Client: What surface of the target, a DUF2170 domain-containing protein from Vibrionaceae, does this nanobody cover?

Target: MWNAKELAQSLNSEKFQAEAITESSLSVVVKQHAELPIAMVIQDQFMFAEAILSPVADVHNSDLLNRKLLSVTKYLSLSSFAIEKIDDQLCYVILGESSSSSTLENVELELETLARNALEVAELIEDHNQENEGK

Starting nanobody: QVKLEESGGGLVQAGGSLRLSCAASGSSTSLLLMGWFRQAPGKEREFVADILSAFGLTYYADSVKGRFTIYRDNYKNTVYLQMNSLKPEDTAVYYCNAIGGVPMPQYWGQGTQVTVSS

Predicted structure:
Amino acid sequence: MWNAKELAQSLNSEKFQAEAITESSLSVVVKQHAELPIAMVIQDQFMFAEAILSPVADVHNSDLLNRKLLSVTKYLSLSSFAIEKIDDQLCYVILGESSSSSTLENVELELETLARNALEVAELIEDHNQENEGK
Amino acid sequence: QVKLEESGGGLVQAGGSLRLSCAASGSSTSLLLMGWFRQAPGKEREFVADILSAFGLTYYADSVKGRFTIYRDNYKNTVYLQMNSLKPEDTAVYYCNAIGGVPMPQYWGQGTQVTVSS
């Protein structure tokens, strides 16, 4: 089972920048994907990763976007969505989950997949906003 | 501005129990993790336990596993540390700690003293 320090030290430094924050949490940046910051936590048998997509307030017709995100989440590999309050602001977030006993290769796949999916969904949100301007 | 306030510290006999509480206040903020560290005089601050806000999953230091239980109420930014079978070695100032979502800022409480007498 990983702890945050072991994982931060083990990730491939050519692809990732990682820092342990506590024994159970670390910050990761996937260098290939516009340096998107990812929060990771390791809790019991599970490992979670999350990244921020957009403030809800920046989205036109967010109820419709919520339905769209729910409609596509089953087709995204290793990722799902949530709304989270961050510093008094509701934000869309994208989440990934795995075993805390996953191999290093699988953890790296989870992180790369989350970052790639986050960028694709950010584009979906931008397109949604253009389609719904003035609504 | 997240503010963490601890309570529940005090003096207790070895083998006894205490429950610590930590309330997060200030801005309405989703915290990713809340938990506890402790620092005995002359020693480095050490991790005790934390809890994941979203799912209530936990992580414990080996020295407290089986004796301490961390838990939270369902939607409030409040966590509890139930400390059972207390030992003199558990004597320390206990600090509440919270980690926000990205970029993962850390917040610290002022600390509450726990003293376990033999």

Consultant: Mostly strands, with hydrophobic patches around the target's Ala39, Val41 and Phe48, bordered by acidic loops. Numbering is sequential along each chain, not by an antibody scheme. All structures and outcomes here are predictions, untested by experiment.

Client: The first design puts alanine in place of Ser30, which hydrogen-bonds to the target's Lys85 backbone, and tyrosine in place of Leu33, which rests on target Val41 and Gln43. How does it rank against the start, our reference?

Consultant: Far below it in predicted binding, with no reliable pose. A lost hydroxyl bond or crowding by the ring could be responsible.

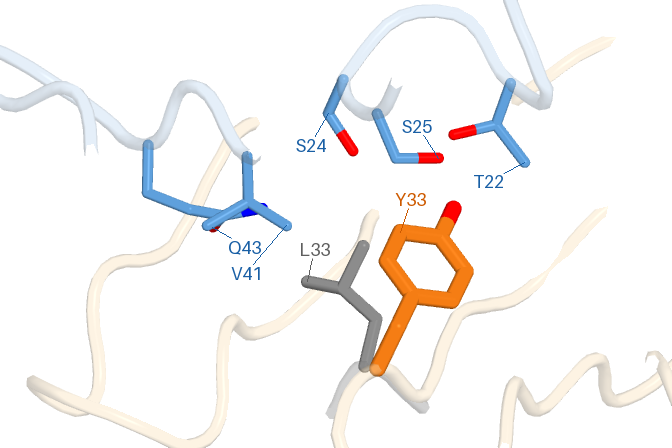
Tyrosine in place of Leu33, overlaid on the earlier pose, with the old side chain gray, the new one orange and target residues, including Val41 and Gln43, blue. Here and below, any dashes link polar atoms that lie close in one sampled model; the text follows the consensus of the predictions, so the two can differ.

Client: Next come asparagine in place of Ser28, valine in place of Asp50, leucine in place of Tyr59 and isoleucine in place of Val102. Ser28 meets target Lys85 and Asp88, Asp50 and Tyr59 meet target Ser24 and Gln43, and Val102 covers the target's Ala39 patch. How does affinity compare?

Consultant: It is predicted to fall far short of the reference. No dependable pose emerges. Valine cannot make aspartate's side-chain hydrogen bonds, but no edit can be singled out.

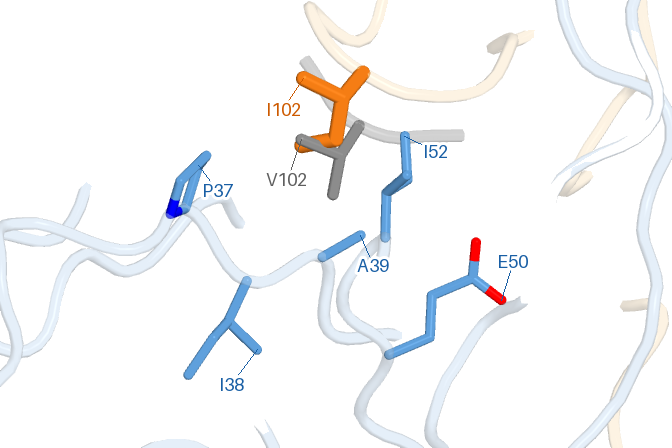
Isoleucine in place of Val102, overlaid on the earlier pose near target Pro37, Ala39 and Ile52.

Client: Does methionine in place of Phe55, which leans on target Phe48, do anything to binding?

Consultant: Yes, it is expected to weaken it. The pose is uncertain, but contact between aromatic rings may be something a flexible chain replaces poorly.

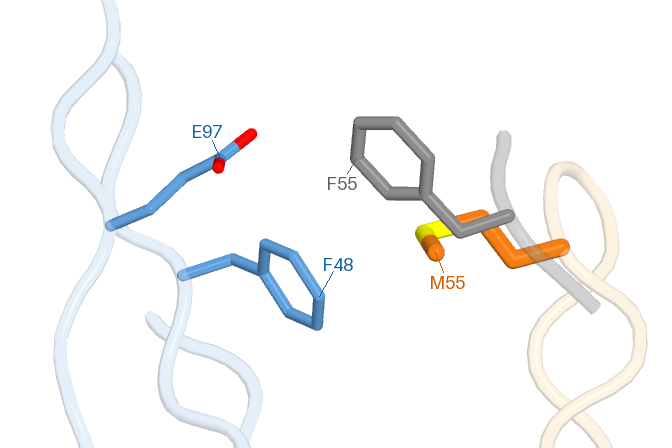
Methionine in place of Phe55, near target Phe48 and Glu97.

Client: How is binding affected by arginine in place of Asp50, threonine in place of Ile51, leucine in place of Ile99 and asparagine in place of Met104? Asp50 bonds to target Ser24 and Gln43, Ile51 grazes that glutamine, Ile99 touches target Thr22, and Met104 covers target Ile21, Leu26, Ser27 and Ala39.

Consultant: Very negatively, in the prediction, leaving no trustworthy pose. Reversing a charge and putting an amide on a largely hydrophobic patch are both plausible causes.

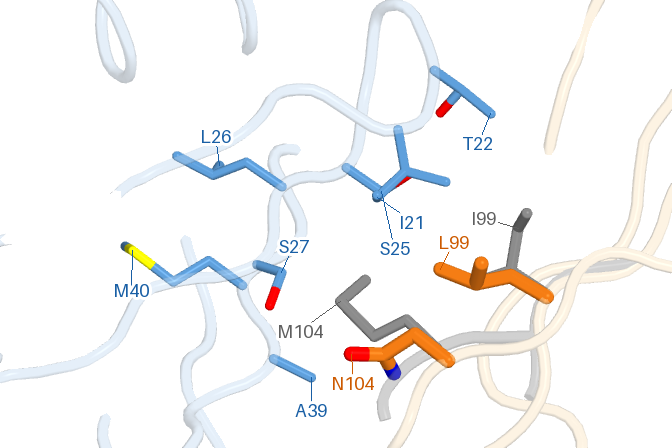
Asparagine in place of Met104 and leucine in place of Ile99, overlaid on the earlier pose near target Ile21, Thr22 and Leu26.

Client: How does histidine in place of Asp50 rank on its own, at that same site by target Ser24 and Gln43?

Consultant: Far below the reference in modelled binding. The pose is unresolved, but this isolates the aspartate, whose compact carboxylate probably accepts hydrogen bonds in a geometry the ring cannot match.

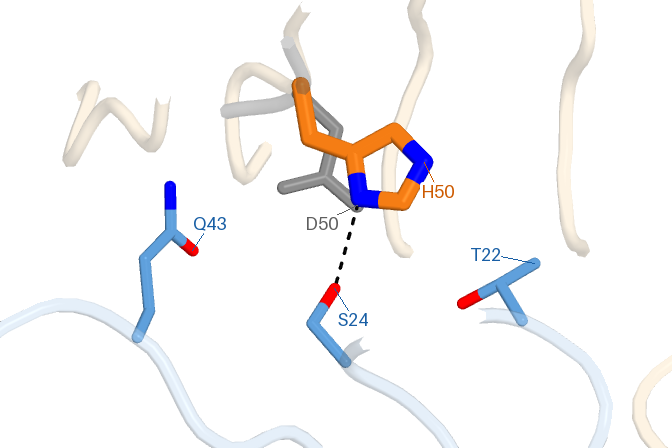
Histidine in place of Asp50, near target Ser24 and Gln43.

Client: Gly101 in CDR3 only brushes target Glu50 and Glu84. How does histidine in place of Gly101 compare?

Consultant: It greatly outperforms the reference in predicted affinity and takes over that role. The histidine hydrogen-bonds to target Glu50 and lies against Glu84 and Ile86. Some contacts shift elsewhere, but the likely gain is a ring that fills vacant space while offering a donor to an acidic neighbour.

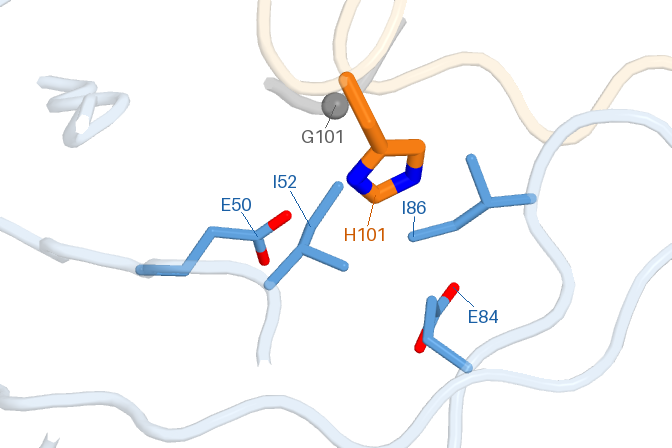
Histidine in place of Gly101, near target Glu50, Glu84 and Ile86.

Client: In CDR2, Leu52 and Leu57 both touch target Gln43 and Phe48, and Leu57 also reaches target Asp44 and Phe46. Do methionine in place of Leu52 and tyrosine in place of Leu57 change binding?

Consultant: Yes, they are predicted to strengthen it, and both enter the reference. Methionine adds target Val41, while tyrosine keeps leucine's partners. Longer reach or aromatic packing may help, though the credit cannot be divided.

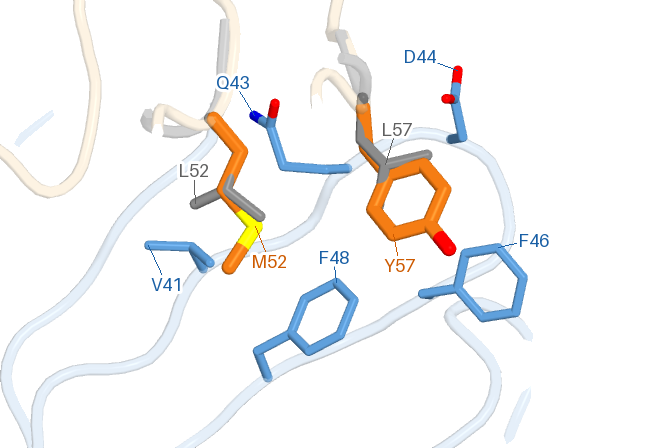
Tyrosine in place of Leu57 and methionine in place of Leu52, near target Val41, Phe46 and Phe48.

Client: How is binding affected by serine in place of Thr29, which hydrogen-bonds to the target's Asp87 backbone?

Consultant: It isn't, really, as modelled, so the reference stays. Serine touches target Lys85 and bonds to Asp88, apparently trading one polar contact for another.

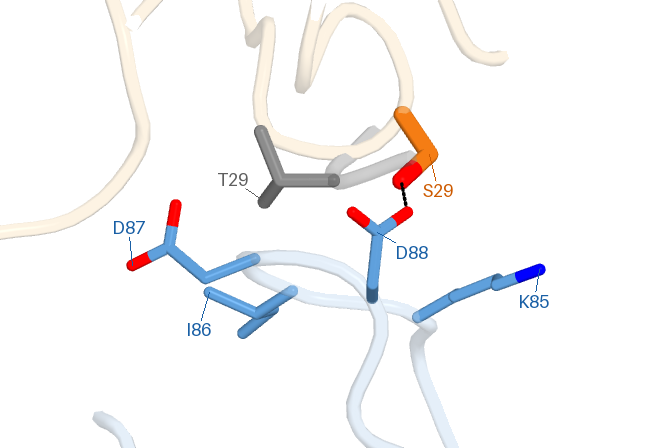
Serine in place of Thr29, near target Lys85, Asp87 and Asp88.

Client: Val102 sits on target Pro37, Ala39 and Ile52. Where does serine in place of Val102 rank?

Consultant: About level with the reference in predicted binding, and it is not kept. Serine only skims those residues, while binder Gln106 gains a bond to the target's Ile21 backbone. Perhaps that compensates, or valine's packing contributes little.

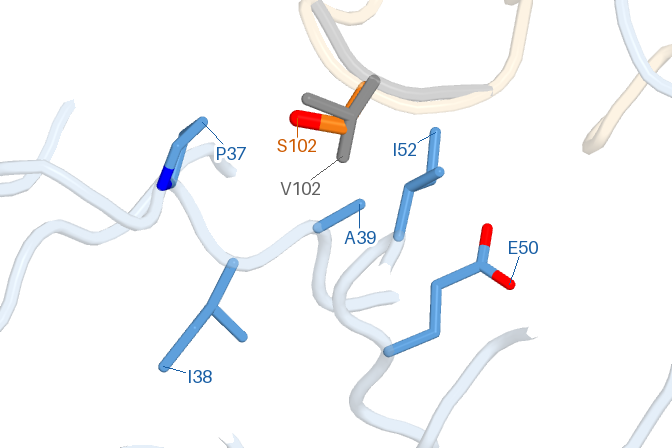
Serine in place of Val102, near target Pro37, Ala39 and Ile52.

Client: Take lysine in place of Leu33, which contacts target Val41 and Gln43, with aspartate in place of His101, which bonds to target Glu50. How does that compare?

Consultant: Its computed affinity falls far short of the reference, and no convincing pose remains. Aspartate probably repels the target's glutamates, and lysine may bury a charge against a hydrophobic spot. Either could suffice.

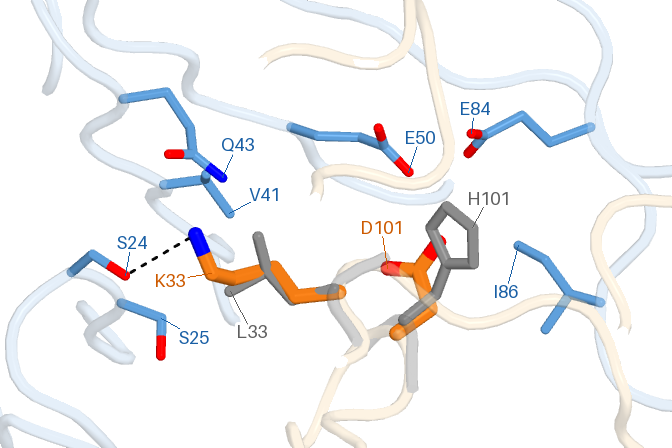
Lysine in place of Leu33 and aspartate in place of His101, near target Val41, Glu50 and Glu84.

Client: Tyr57 spans target Gln43, Asp44, Phe46 and Phe48, and Ile99 rests on target Thr22. Do arginine in place of Tyr57 and asparagine in place of Ile99 alter binding?

Consultant: Yes, they weaken it greatly in the prediction. Arginine forms a salt bridge with target Glu97 and asparagine bonds to target Ser25, but they give up packing on target Asp44, Phe48 and Thr22. Binder Leu33 loses its contacts too. The new polar links seem not to repay the lost packing.

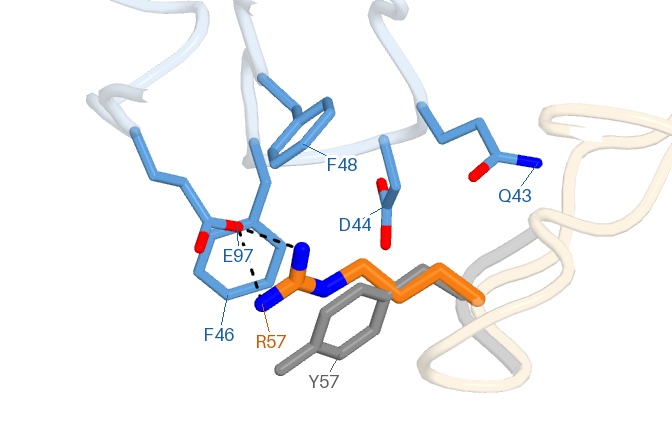
Arginine in place of Tyr57, near target Phe46, Phe48 and Glu97.

Client: How is binding affected by leucine in place of the binder's Ser27, which hardly reaches target Asp88, and proline in place of Ile99, on target Thr22?

Consultant: Very negatively, by prediction, with no settled pose. Proline might distort the base of CDR3, though the leucine cannot be cleared.

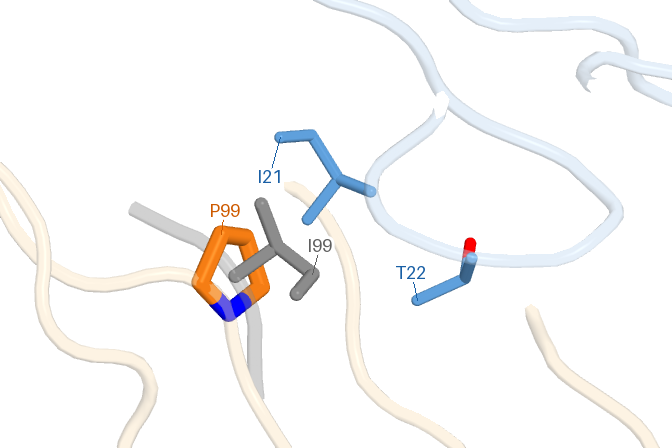
Proline in place of Ile99, overlaid on the earlier pose near target Ile21 and Thr22.

Client: Tyr59 lies against target Glu23, Ser24 and Ile42. How does phenylalanine in place of Tyr59 rank?

Consultant: Roughly level with the reference in expected binding, so tyrosine stays. Phenylalanine holds those contacts and adds target Asn3, suggesting the hydroxyl is dispensable.

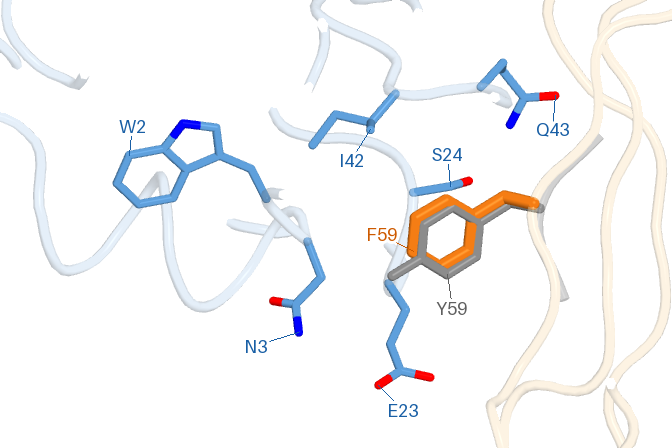
Phenylalanine in place of Tyr59, near target Asn3, Glu23, Ser24 and Ile42.

Client: Now the binder has isoleucine in place of Ser27, serine in place of Thr29, asparagine in place of Ser30 and glutamate in place of Asn97. In order, the old residues graze target Asp88, bond to Asp87, bond to Glu84 and Lys85, and graze Thr22. How does it compare?

Consultant: It falls short of the reference in predicted affinity. Isoleucine finds no stable partner, glutamate stays marginal, and serine bonds to target Asp87. Asparagine keeps target Glu84 but loses the side-chain bond to the Lys85 backbone. That loss may matter, but with other contacts gained, the cause is unclear.

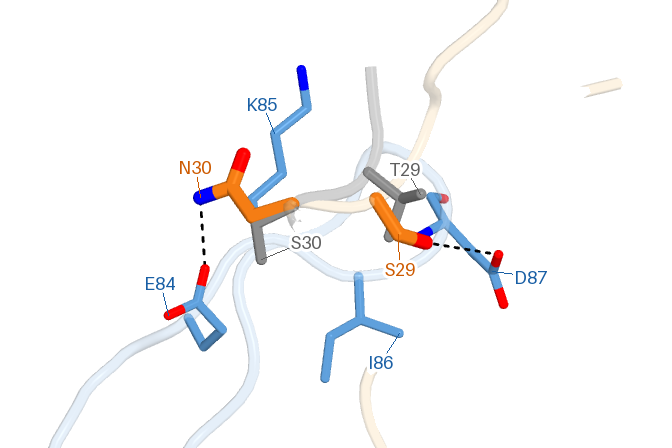
Serine in place of Thr29 and asparagine in place of Ser30, near target Glu84, Lys85 and Asp87.

Client: Do isoleucine in place of Met34, alanine in place of Ser53, proline in place of Gly56 and isoleucine in place of Val102 affect binding? Only the valine has steady contacts, with target Pro37, Ala39 and Ile52.

Consultant: Yes, they strengthen it as modelled, and all join the reference. Binder Ile102 adds target Ile38 and Ala51, the proline brushes target Asp44, and the other two still lack stable contacts. CDR1 also gains bonds to target Asp87. Fuller packing or a stiffer CDR2 may help, but no edit is isolated, and Ile102 also appears in the far weaker predicted binder that carries Val50.

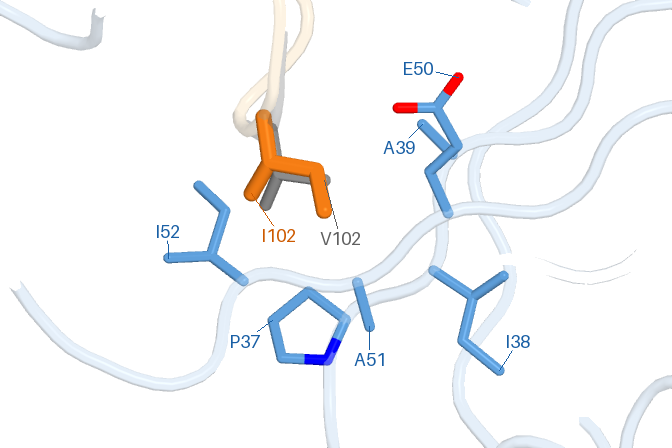
Isoleucine in place of Val102, near target Pro37, Ile38, Ala39, Ala51 and Ile52.

Client: How is binding affected by glutamate in place of Tyr57, whose ring covers target Gln43, Asp44, Phe46 and Phe48?

Consultant: Negatively, according to the prediction. Glutamate loses target Asp44 and Phe48, and some hydrogen bonds elsewhere disappear. An acid probably suits neither the aromatic patch nor the aspartate beside it.

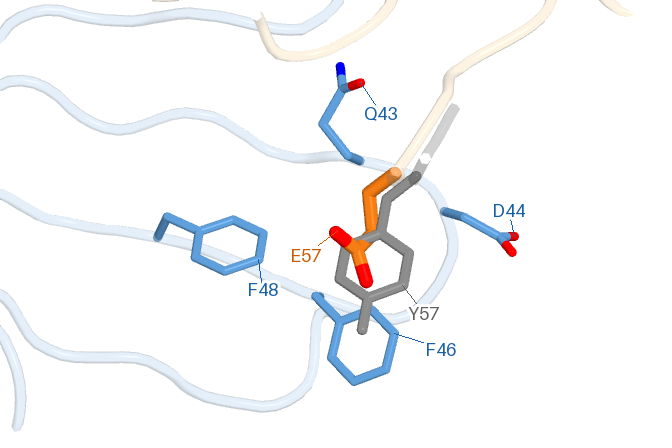
Glutamate in place of Tyr57, near target Gln43, Asp44, Phe46 and Phe48.

Client: Which design is best overall?

Consultant: The current reference, carrying Ile34, Met52, Ala53, Pro56, Tyr57, His101 and Ile102. It is predicted to bind far better than the start, with a confidently modelled interface.

Its sequence: QVKLEESGGGLVQAGGSLRLSCAASGSSTSLLLIGWFRQAPGKEREFVADIMAAFPYTYYADSVKGRFTIYRDNYKNTVYLQMNSLKPEDTAVYYCNAIGHIPMPQYWGQGTQVTVSS

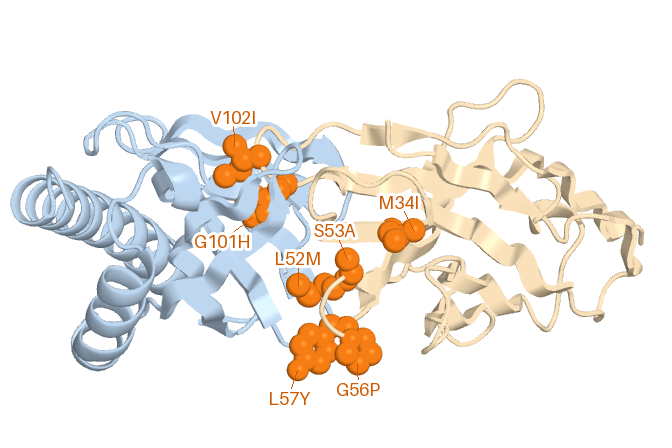
The final complex, with the target pale blue, the binder pale orange and side chains that differ from the start as orange spheres.

Client: What does this target want from a binder?

Consultant: The predictions most clearly favor histidine at binder position 101, facing target Glu50, and aspartate at 50, bonding to target Ser24 and Gln43. They favor aromatic rings at binder 55 and 57, with Met52 alongside, near the target's Phe48 patch. Hydrophobic side chains at binder 33, 99 and 104 look useful, though only combined edits support that, and the same holds for Ser30 against the target's Lys85 backbone.

The binder has more freedom at 29, which accepts serine, at 59, which accepts phenylalanine, and at 102, where isoleucine packs broadly but serine matches valine. The predictions argue against replacing Asp50 or putting a charge at 57 and, less certainly, against an acid at 101, proline at 99, or trading hydrophobic packing for new polar bonds.